A tryptophan, the only one in the binding site, sits at one edge of a largely hydrophobic surface on the target, a NIPSNAP domain-containing protein from Hymenobacter.

Target sequence: MLAYSTFQTLSAAEQQAYVKTWGIFMVTRPVGSFIVDLYFLEAGYYCEVWRQLPSTSVAFLRPFTEQAGLYPYLALINLPQDMLA

The starting minibinder, 69 residues long, meets this surface with two helices: MSLREEIRAIKRAVTDLVKFLFNYLKERFSKSGDEEVLEEIYRSLLSFADKVFRRALRNVERRYRERRR

Backbone model:
Amino acid sequence: MLAYSTFQTLSAAEQQAYVKTWGIFMVTRPVGSFIVDLYFLEAGYYCEVWRQLPSTSVAFLRPFTEQAGLYPYLALINLPQDMLA
Amino acid sequence: MSLREEIRAIKRAVTDLVKFLFNYLKERFSKSGDEEVLEEIYRSLLSFADKVFRRALRNVERRYRERRR
Repeated sequence: MLAYSTFQTLSAAEQQAYVKTWGIFMVTRPVGSFIVDLYFLEAGYYCEVWRQLPSTSVAFLRPFTEQAGLYPYLALINLPQDMLA
Repeated sequence: MSLREEIRAIKRAVTDLVKFLFNYLKERFSKSGDEEVLEEIYRSLLSFADKVFRRALRNVERRYRERRR
């Protein structure tokens, strides 16, 4: 399994192939005209695969190791309305 | 990688996600002291975690079955 620092040195095509082979898909979130797939890599980091709709072609990848990168996924949780104020 | 190892990785990933989100939300709402709000947050997170786990497990099992062919 590639370490995070090594993964960051790969080309976009190499990163995409690695994530497809070794990534553990977790969840999808919509962002405007994009669909974002979140993957976990066993070495202890994450990678988002951003796809442009309607083609679903990969636009770019966004790797991160900090758990703060998970903040956007709060939007997928149904929260009581009074917490949104 | 064996199926068991992949399932263990899913459990770790989902657990870490839920712990982060719960701690974030708990920090925001702990000052209110409203136990009903905290319980609702917890139930919502458990529902989300179940959905993520079930989806990830199906995908790993499918991939494992395809390798056996």

All structures and binding outcomes here come from computational prediction, not experiment. Each variant is compared with the incumbent, the best design so far, and its mutations carry forward only if it takes over. Target residues are labelled as such; all others are the binder's.

## Variant 1

Q: The N-terminal M1 rests against target E42, while N23 in helix 1 has no steady partner. What does M1→S/N23→R do?

A: Predicted binding is about the same. S1 hydrogen-bonds to target E42, and R23 grazes target Q67. E6 also comes close to target E42, so repulsion may cancel the new bond's benefit.

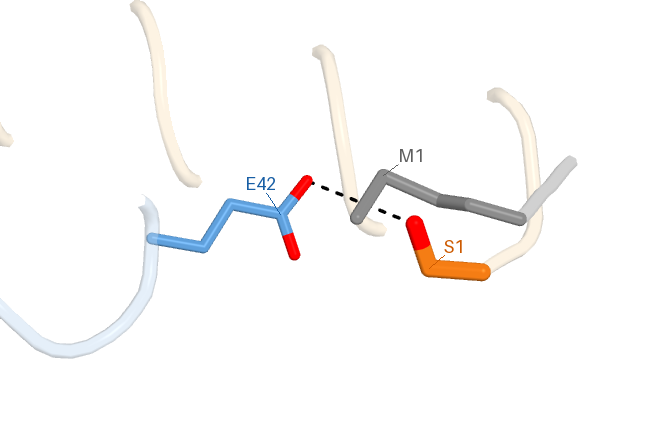
M1→S beside target E42, with the old side chain gray, the new one orange and the target blue. Here and below, any dashes link polar atoms that lie close in one sampled model; the text follows the consensus of the predictions, so the two can differ.

## Variant 2

Q: In helix 1, A13 contacts target M26 and F40, and D16 grazes target Y46 and Q67. In helix 2, R55 lies against target F25. How does A13→G/D16→N/R55→E fare?

A: It is predicted to bind far better and becomes the incumbent. The G13 backbone hydrogen-bonds to target Y46, and N16 to target Y46 and Q67. E55 stays on target F25, and L21 gains target Y73. Removing a methyl group and a charge may let helix 1 settle closer, though no mutation is tested alone.

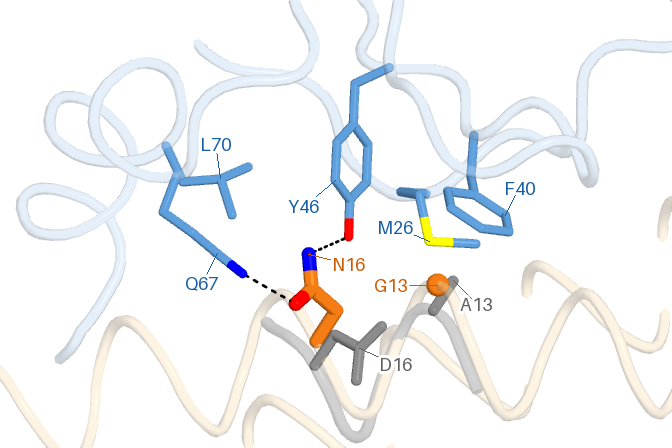
A13→G/D16→N with target M26, F40, Y46 and Q67.

## Variant 3

Q: In helix 1, E6 brushes target I24, and Y24 lies on target Y71 and L74. What follows from E6→D/Y24→E?

A: This variant is predicted to bind more tightly and takes over. Both positions keep their partners, while L25 gains target I77 and F20 loses target A68. The helix may shift favorably, but the contacts offer no clear cause.

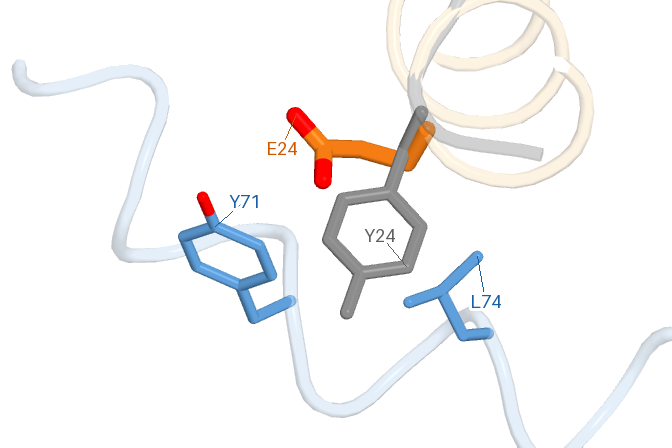
Y24→E with target Y71 and L74.

## Variant 4

Q: I10 in helix 1 contacts target I24. In helix 2, R43 has no steady partner and N59 grazes target F25. What about I10→A/R43→E/N59→H?

A: Predicted binding hardly changes. H59 meets target I24 and hydrogen-bonds to the target F25 backbone, but A10 makes only glancing contact, F48 loses target V27 and E43 stays free. Gains and losses plausibly balance.

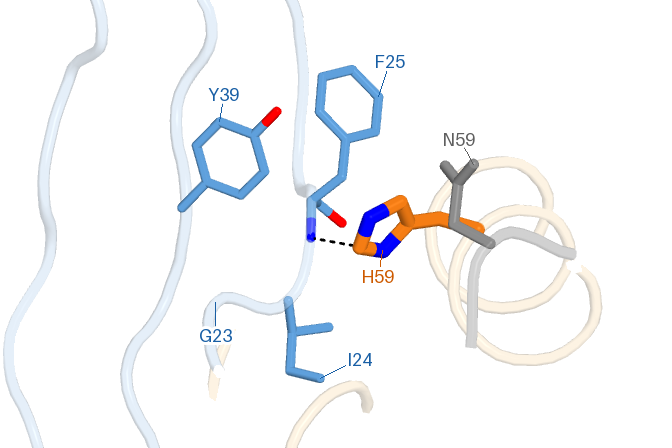
N59→H with target I24 and F25.

## Variant 5

Q: M1 now rests on target W22. R12 in helix 1 contacts target F40 and hydrogen-bonds to the target E42 backbone. How does M1→S/R12→P compare?

A: Predicted to bind better, it replaces the incumbent. S1 keeps target W22, and P12 keeps target F40 without the hydrogen bond. D6 and A9 settle onto target I24, and N59 onto target F25. Proline may bend helix 1 into a closer fit, although its effect is not isolated.

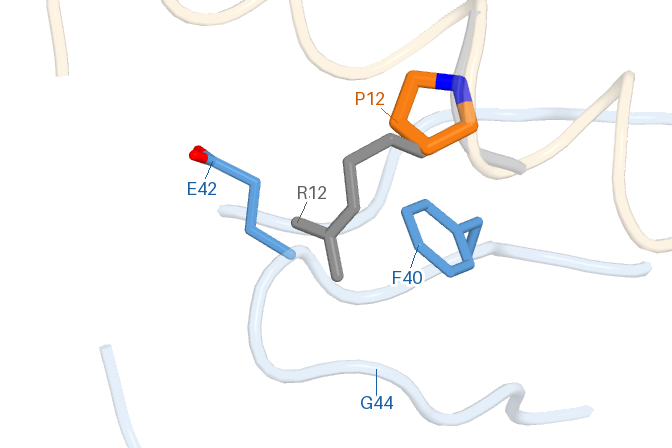
R12→P with target F40 and E42.

## Variant 6

Q: I10 touches target I24, while E55 and N59 share target F25. What does I10→M/E55→L/N59→W do?

A: It is predicted to bind far more weakly. M10 and L55 keep their partners, and W59 spreads over target I24, F25 and Y39, hydrogen-bonding to the target G23 backbone. However, S1 loses target W22, and D6 and A9 lose target I24. The added bulk may displace the start of helix 1.

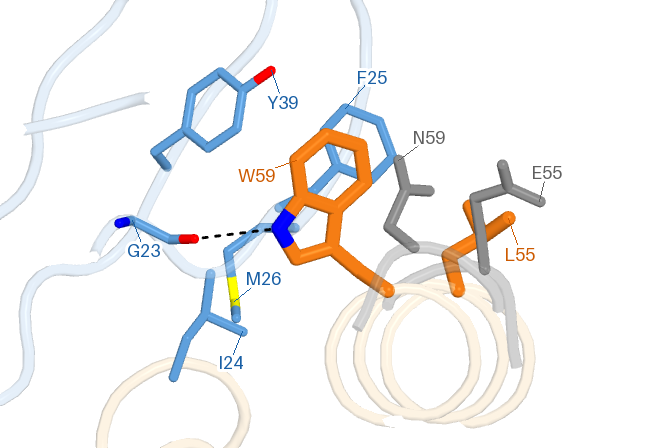
E55→L/N59→W with target G23, I24, F25 and Y39.

## Variant 7

Q: A9 in helix 1 contacts target I24 and E42, and V37 in helix 2 contacts target M83. What comes of A9→I/V37→Q?

A: The prediction is essentially unchanged. I9 adds target F40 and Q37 keeps target M83, but F29 loses target L84, perhaps offsetting the gain.

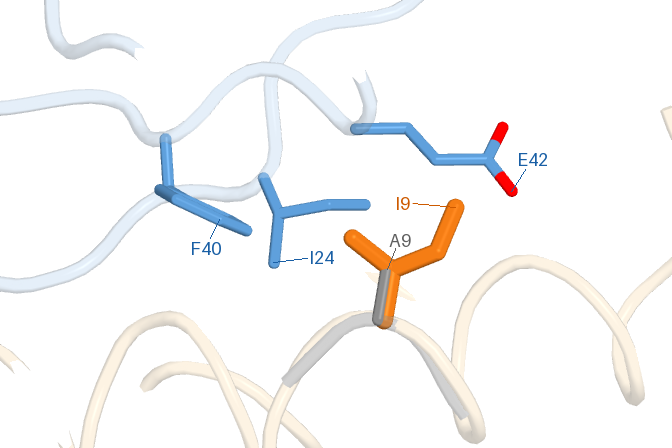
A9→I with target I24, F40 and E42.

## Variant 8

Q: A9 touches target I24 and E42, and L45 in helix 2 leans on target I77. How does A9→I/L45→A fare?

A: It is predicted to bind about as well. I9 again reaches target F40, while A45 only skims target I77 and I10 loses target I24. Packing seems to be traded rather than added.

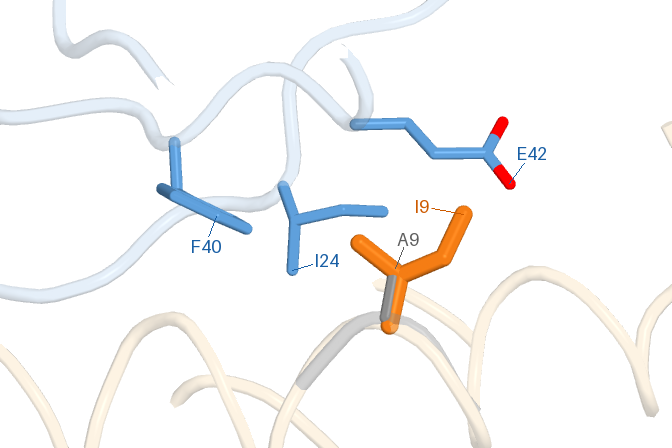
A9→I beside target I24, F40 and E42.

## Variant 9

Q: F29, late in helix 1, contacts target L79 and L84, and V60 in helix 2 grazes target I24. What about F29→Y/V60→I?

A: Predicted binding holds level. Both conservative replacements keep their contacts, which probably explains the tie. Elsewhere, I41 gains target L79, R63 leans on target T21 and V52 loses target V27.

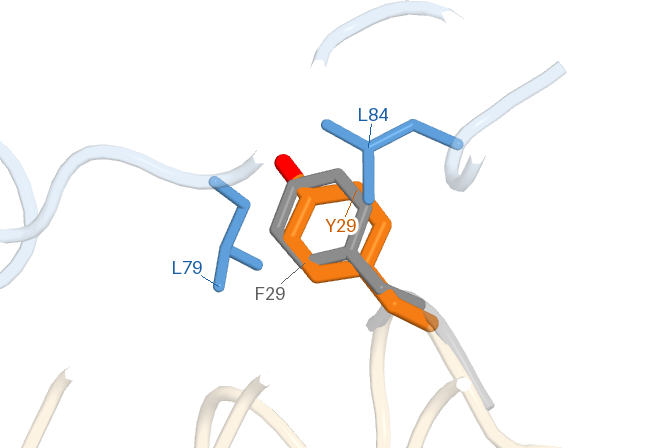
F29→Y with target L79 and L84.

## Variant 10

Q: S1 touches target W22. In helix 2, E40 contacts target P80 and M83, and F48 covers target V27, L76 and I77. What does S1→D/E40→M/F48→W do?

A: Little changes in predicted binding. D1 disengages, M40 keeps both partners, and W48 and V52 lose target V27. The retained packing on target L76 and I77 may suffice.

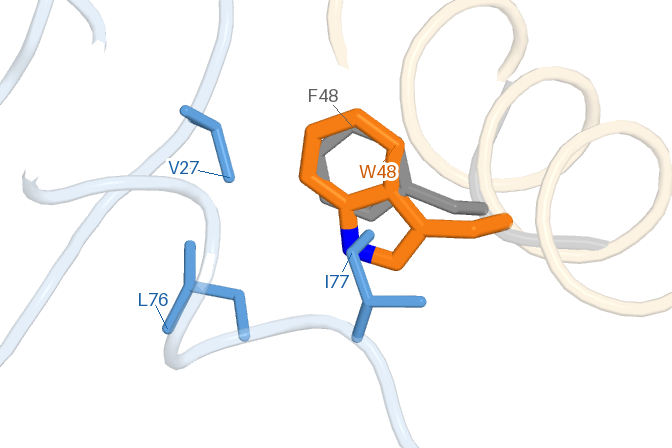
F48→W with target V27, L76 and I77.

## Variant 11

Q: L21 in helix 1 nestles among target Y73, L74 and I77, while loop residue K31 has no steady partner. How does L21→M/K31→A compare?

A: It is predicted to bind similarly. M21 keeps the same neighbors and A31 stays free. Flexible, nonpolar methionine apparently stands in for leucine.

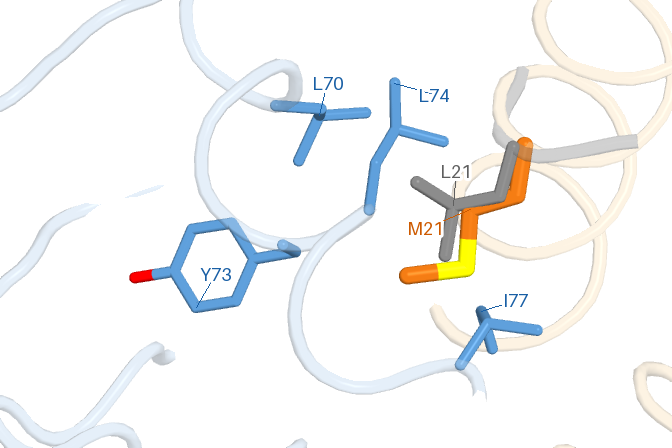
L21→M with target Y73, L74 and I77.

## Variant 12

Q: A9 contacts target I24 and E42, V14 in helix 1 contacts target M26, and K31 is free. What follows from A9→L/V14→A/K31→F?

A: Predicted binding stays much the same. L9 keeps its partners, A14 only brushes target M26, F31 stays free and I10 loses target I24. The larger L9 may compensate for the lost packing.

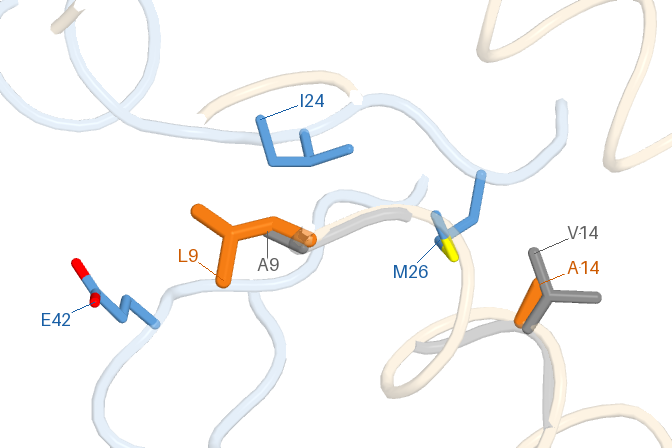
A9→L/V14→A with target I24, M26 and E42.

## Variant 13

Q: In helix 1, E5 is free and F20 contacts target Q67, L70 and Y71. E55 lies on target F25. What about E5→Q/F20→Y/E55→M?

A: No clear difference is predicted. Y20 adds target A68, Q5 grazes target E42, M55 loosens from target F25 and F29 loses target L84. Keeping a ring at position 20 probably preserves the main packing.

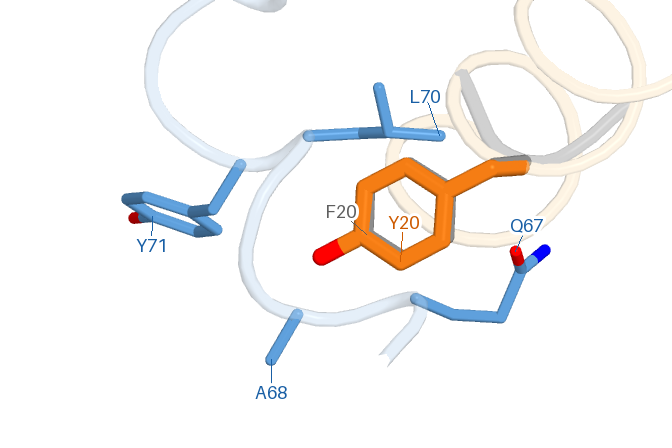
F20→Y with target Q67, A68, L70 and Y71.

## Variant 14

Q: A9 touches target I24 and E42, and E40 touches target P80 and M83. R63 in helix 2 hydrogen-bonds to the backbone of target K20, T21 and G23. How does A9→H/E40→Y/R63→H fare?

A: It is predicted to bind far worse. H9 hydrogen-bonds to target E42 but leaves target I24, Y40 adds target L79, H63 disengages and S1 loses target W22. Arginine suits the exposed carbonyls at a target helix's end, so its loss is a likely, though unisolated, cause.

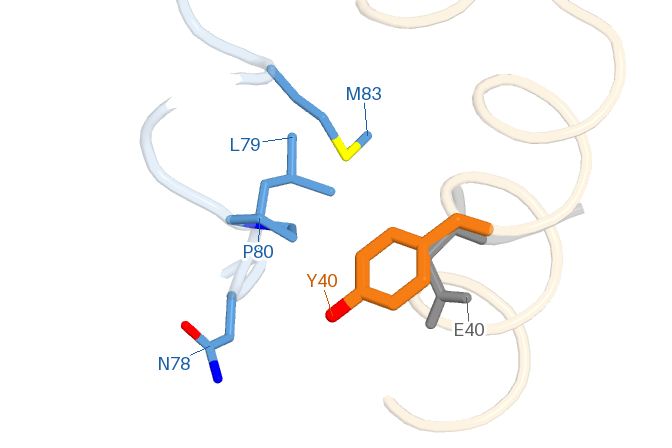
E40→Y with target L79, P80 and M83.

## Variant 15

Q: With A9 on target I24 and E42, and E40 on target P80 and M83, what does A9→I/E40→Q do?

A: Predicted binding is comparable. I9 adds target F40 to no evident benefit, and Q40 keeps both partners, suggesting that charge matters little there.

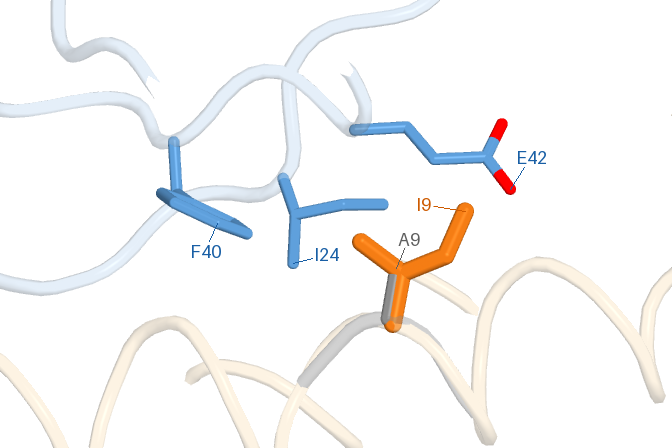
A9→I near target I24, F40 and E42.

## Variant 16

Q: L21 contacts target Y73, L74 and I77, and A56 in helix 2 skims target F25 and M26. What comes of L21→M/A56→L?

A: The variant is predicted to bind much more weakly. M21 keeps its partners, L56 presses on target F25 and M26, and L17 gains target M26. However, N16 loses its bond to target Y46, S1 leaves target W22 and D6 leaves target I24. Since variant 11 tolerates M21, L56 probably wedges the surfaces apart.

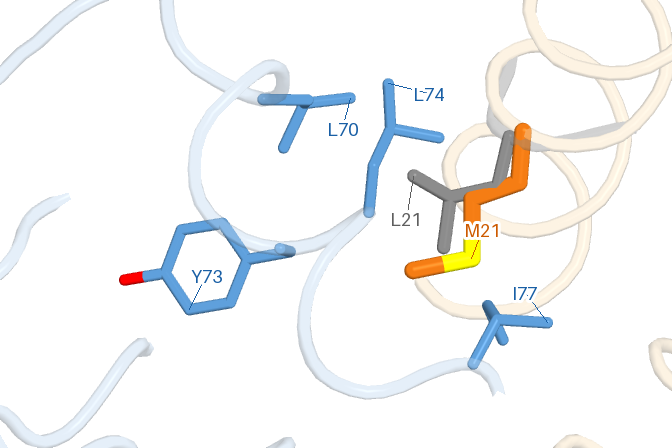
L21→M among target L70, Y73, L74 and I77.

## Variant 17

Q: E24 and R28 in helix 1 contact target L74, and R63 bonds to the backbone of target K20, T21 and G23. How does E24→M/R28→I/R63→W compare?

A: It is predicted to bind worse. M24 moves to target Y71, I28 grazes target L74 and W63 merely brushes target K20 and T21. I10, F29 and F48 also lose packing. As in variant 14, the missing arginine bonds are a plausible cause.

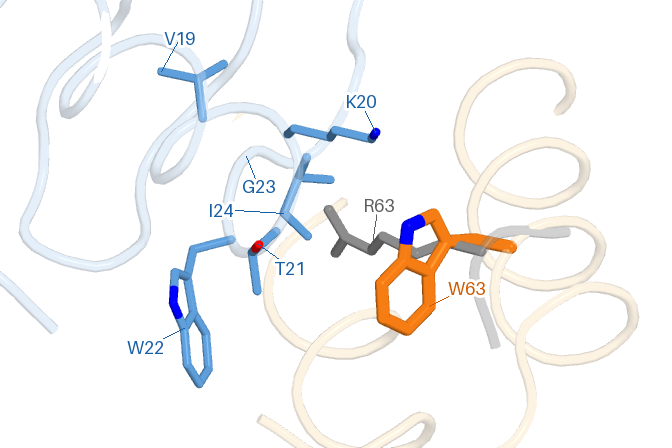
R63→W with target K20, T21 and G23.

## Variant 18

Q: In helix 2, E40 contacts target P80 and M83, and S44 hydrogen-bonds to the target N78 backbone. What about E40→V/S44→G?

A: Predicted binding barely moves. V40 keeps both partners, while G44 only skims target I77 and N78, so the serine's bond appears dispensable.

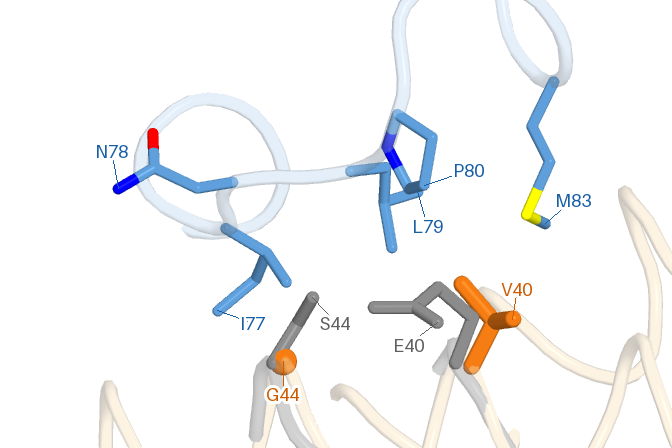
E40→V/S44→G with target I77, N78, P80 and M83.

## Variant 19

Q: A9 contacts target I24 and E42, and N59 contacts target F25. What does A9→L/N59→S do?

A: It is predicted to bind about equally well. Both replacements keep their partners, which may be enough even though I10 loses target I24 and E55 loses target F25.

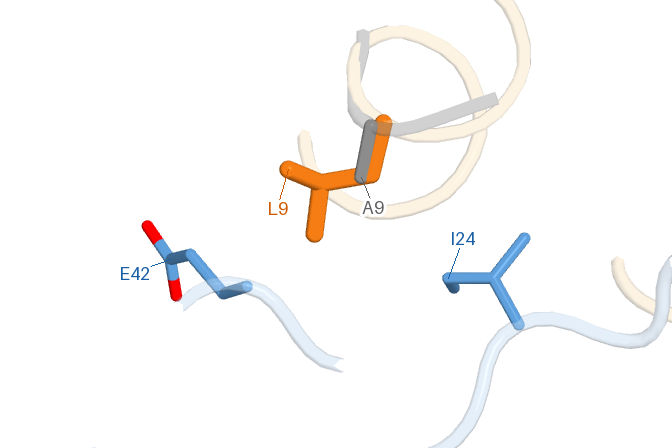
A9→L with target I24 and E42.

## What the predictions favor

The best design is variant 5, which carries M1→S/E6→D/R12→P/A13→G/D16→N/Y24→E/R55→E and is predicted to bind far better than the start, with a confidently modelled interface.

Final sequence: SSLREDIRAIKPGVTNLVKFLFNELKERFSKSGDEEVLEEIYRSLLSFADKVFREALRNVERRYRERRR

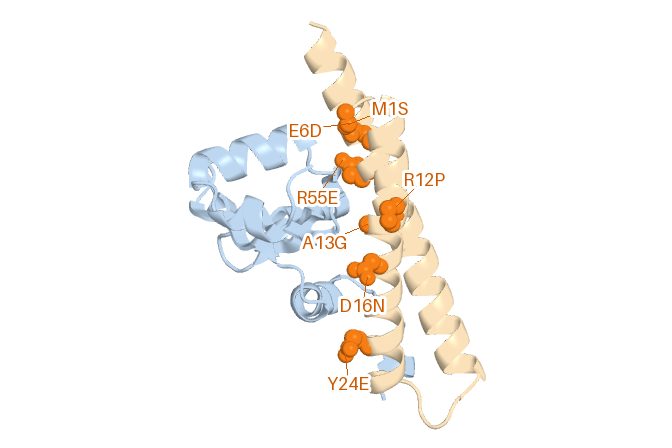
The final complex, with the target pale blue, the binder pale orange and side chains that differ from the start as orange spheres.

The predictions favor a hydrophobic core with polar anchors. Nonpolar side chains at binder positions 17, 20, 21, 25, 29, 48 and 52 cover target M26, V27 and the target stretch from L70 to L84. Tiny G13 and the amide of N16 hydrogen-bond to target Y46, and R63 holds the target backbone at K20, T21 and G23. S1, D6, P12, E24 and E55 belong to favorable combinations, though their separate contributions are unknown.

Position 9 accepts aliphatic side chains and position 40 varied ones, without predicted gain. The predictions argue against replacing R63, or crowding target F25 with leucine at 56 or tryptophan at 59. They favor side chains small enough there to leave helix 1 seated against target W22, I24 and Y46.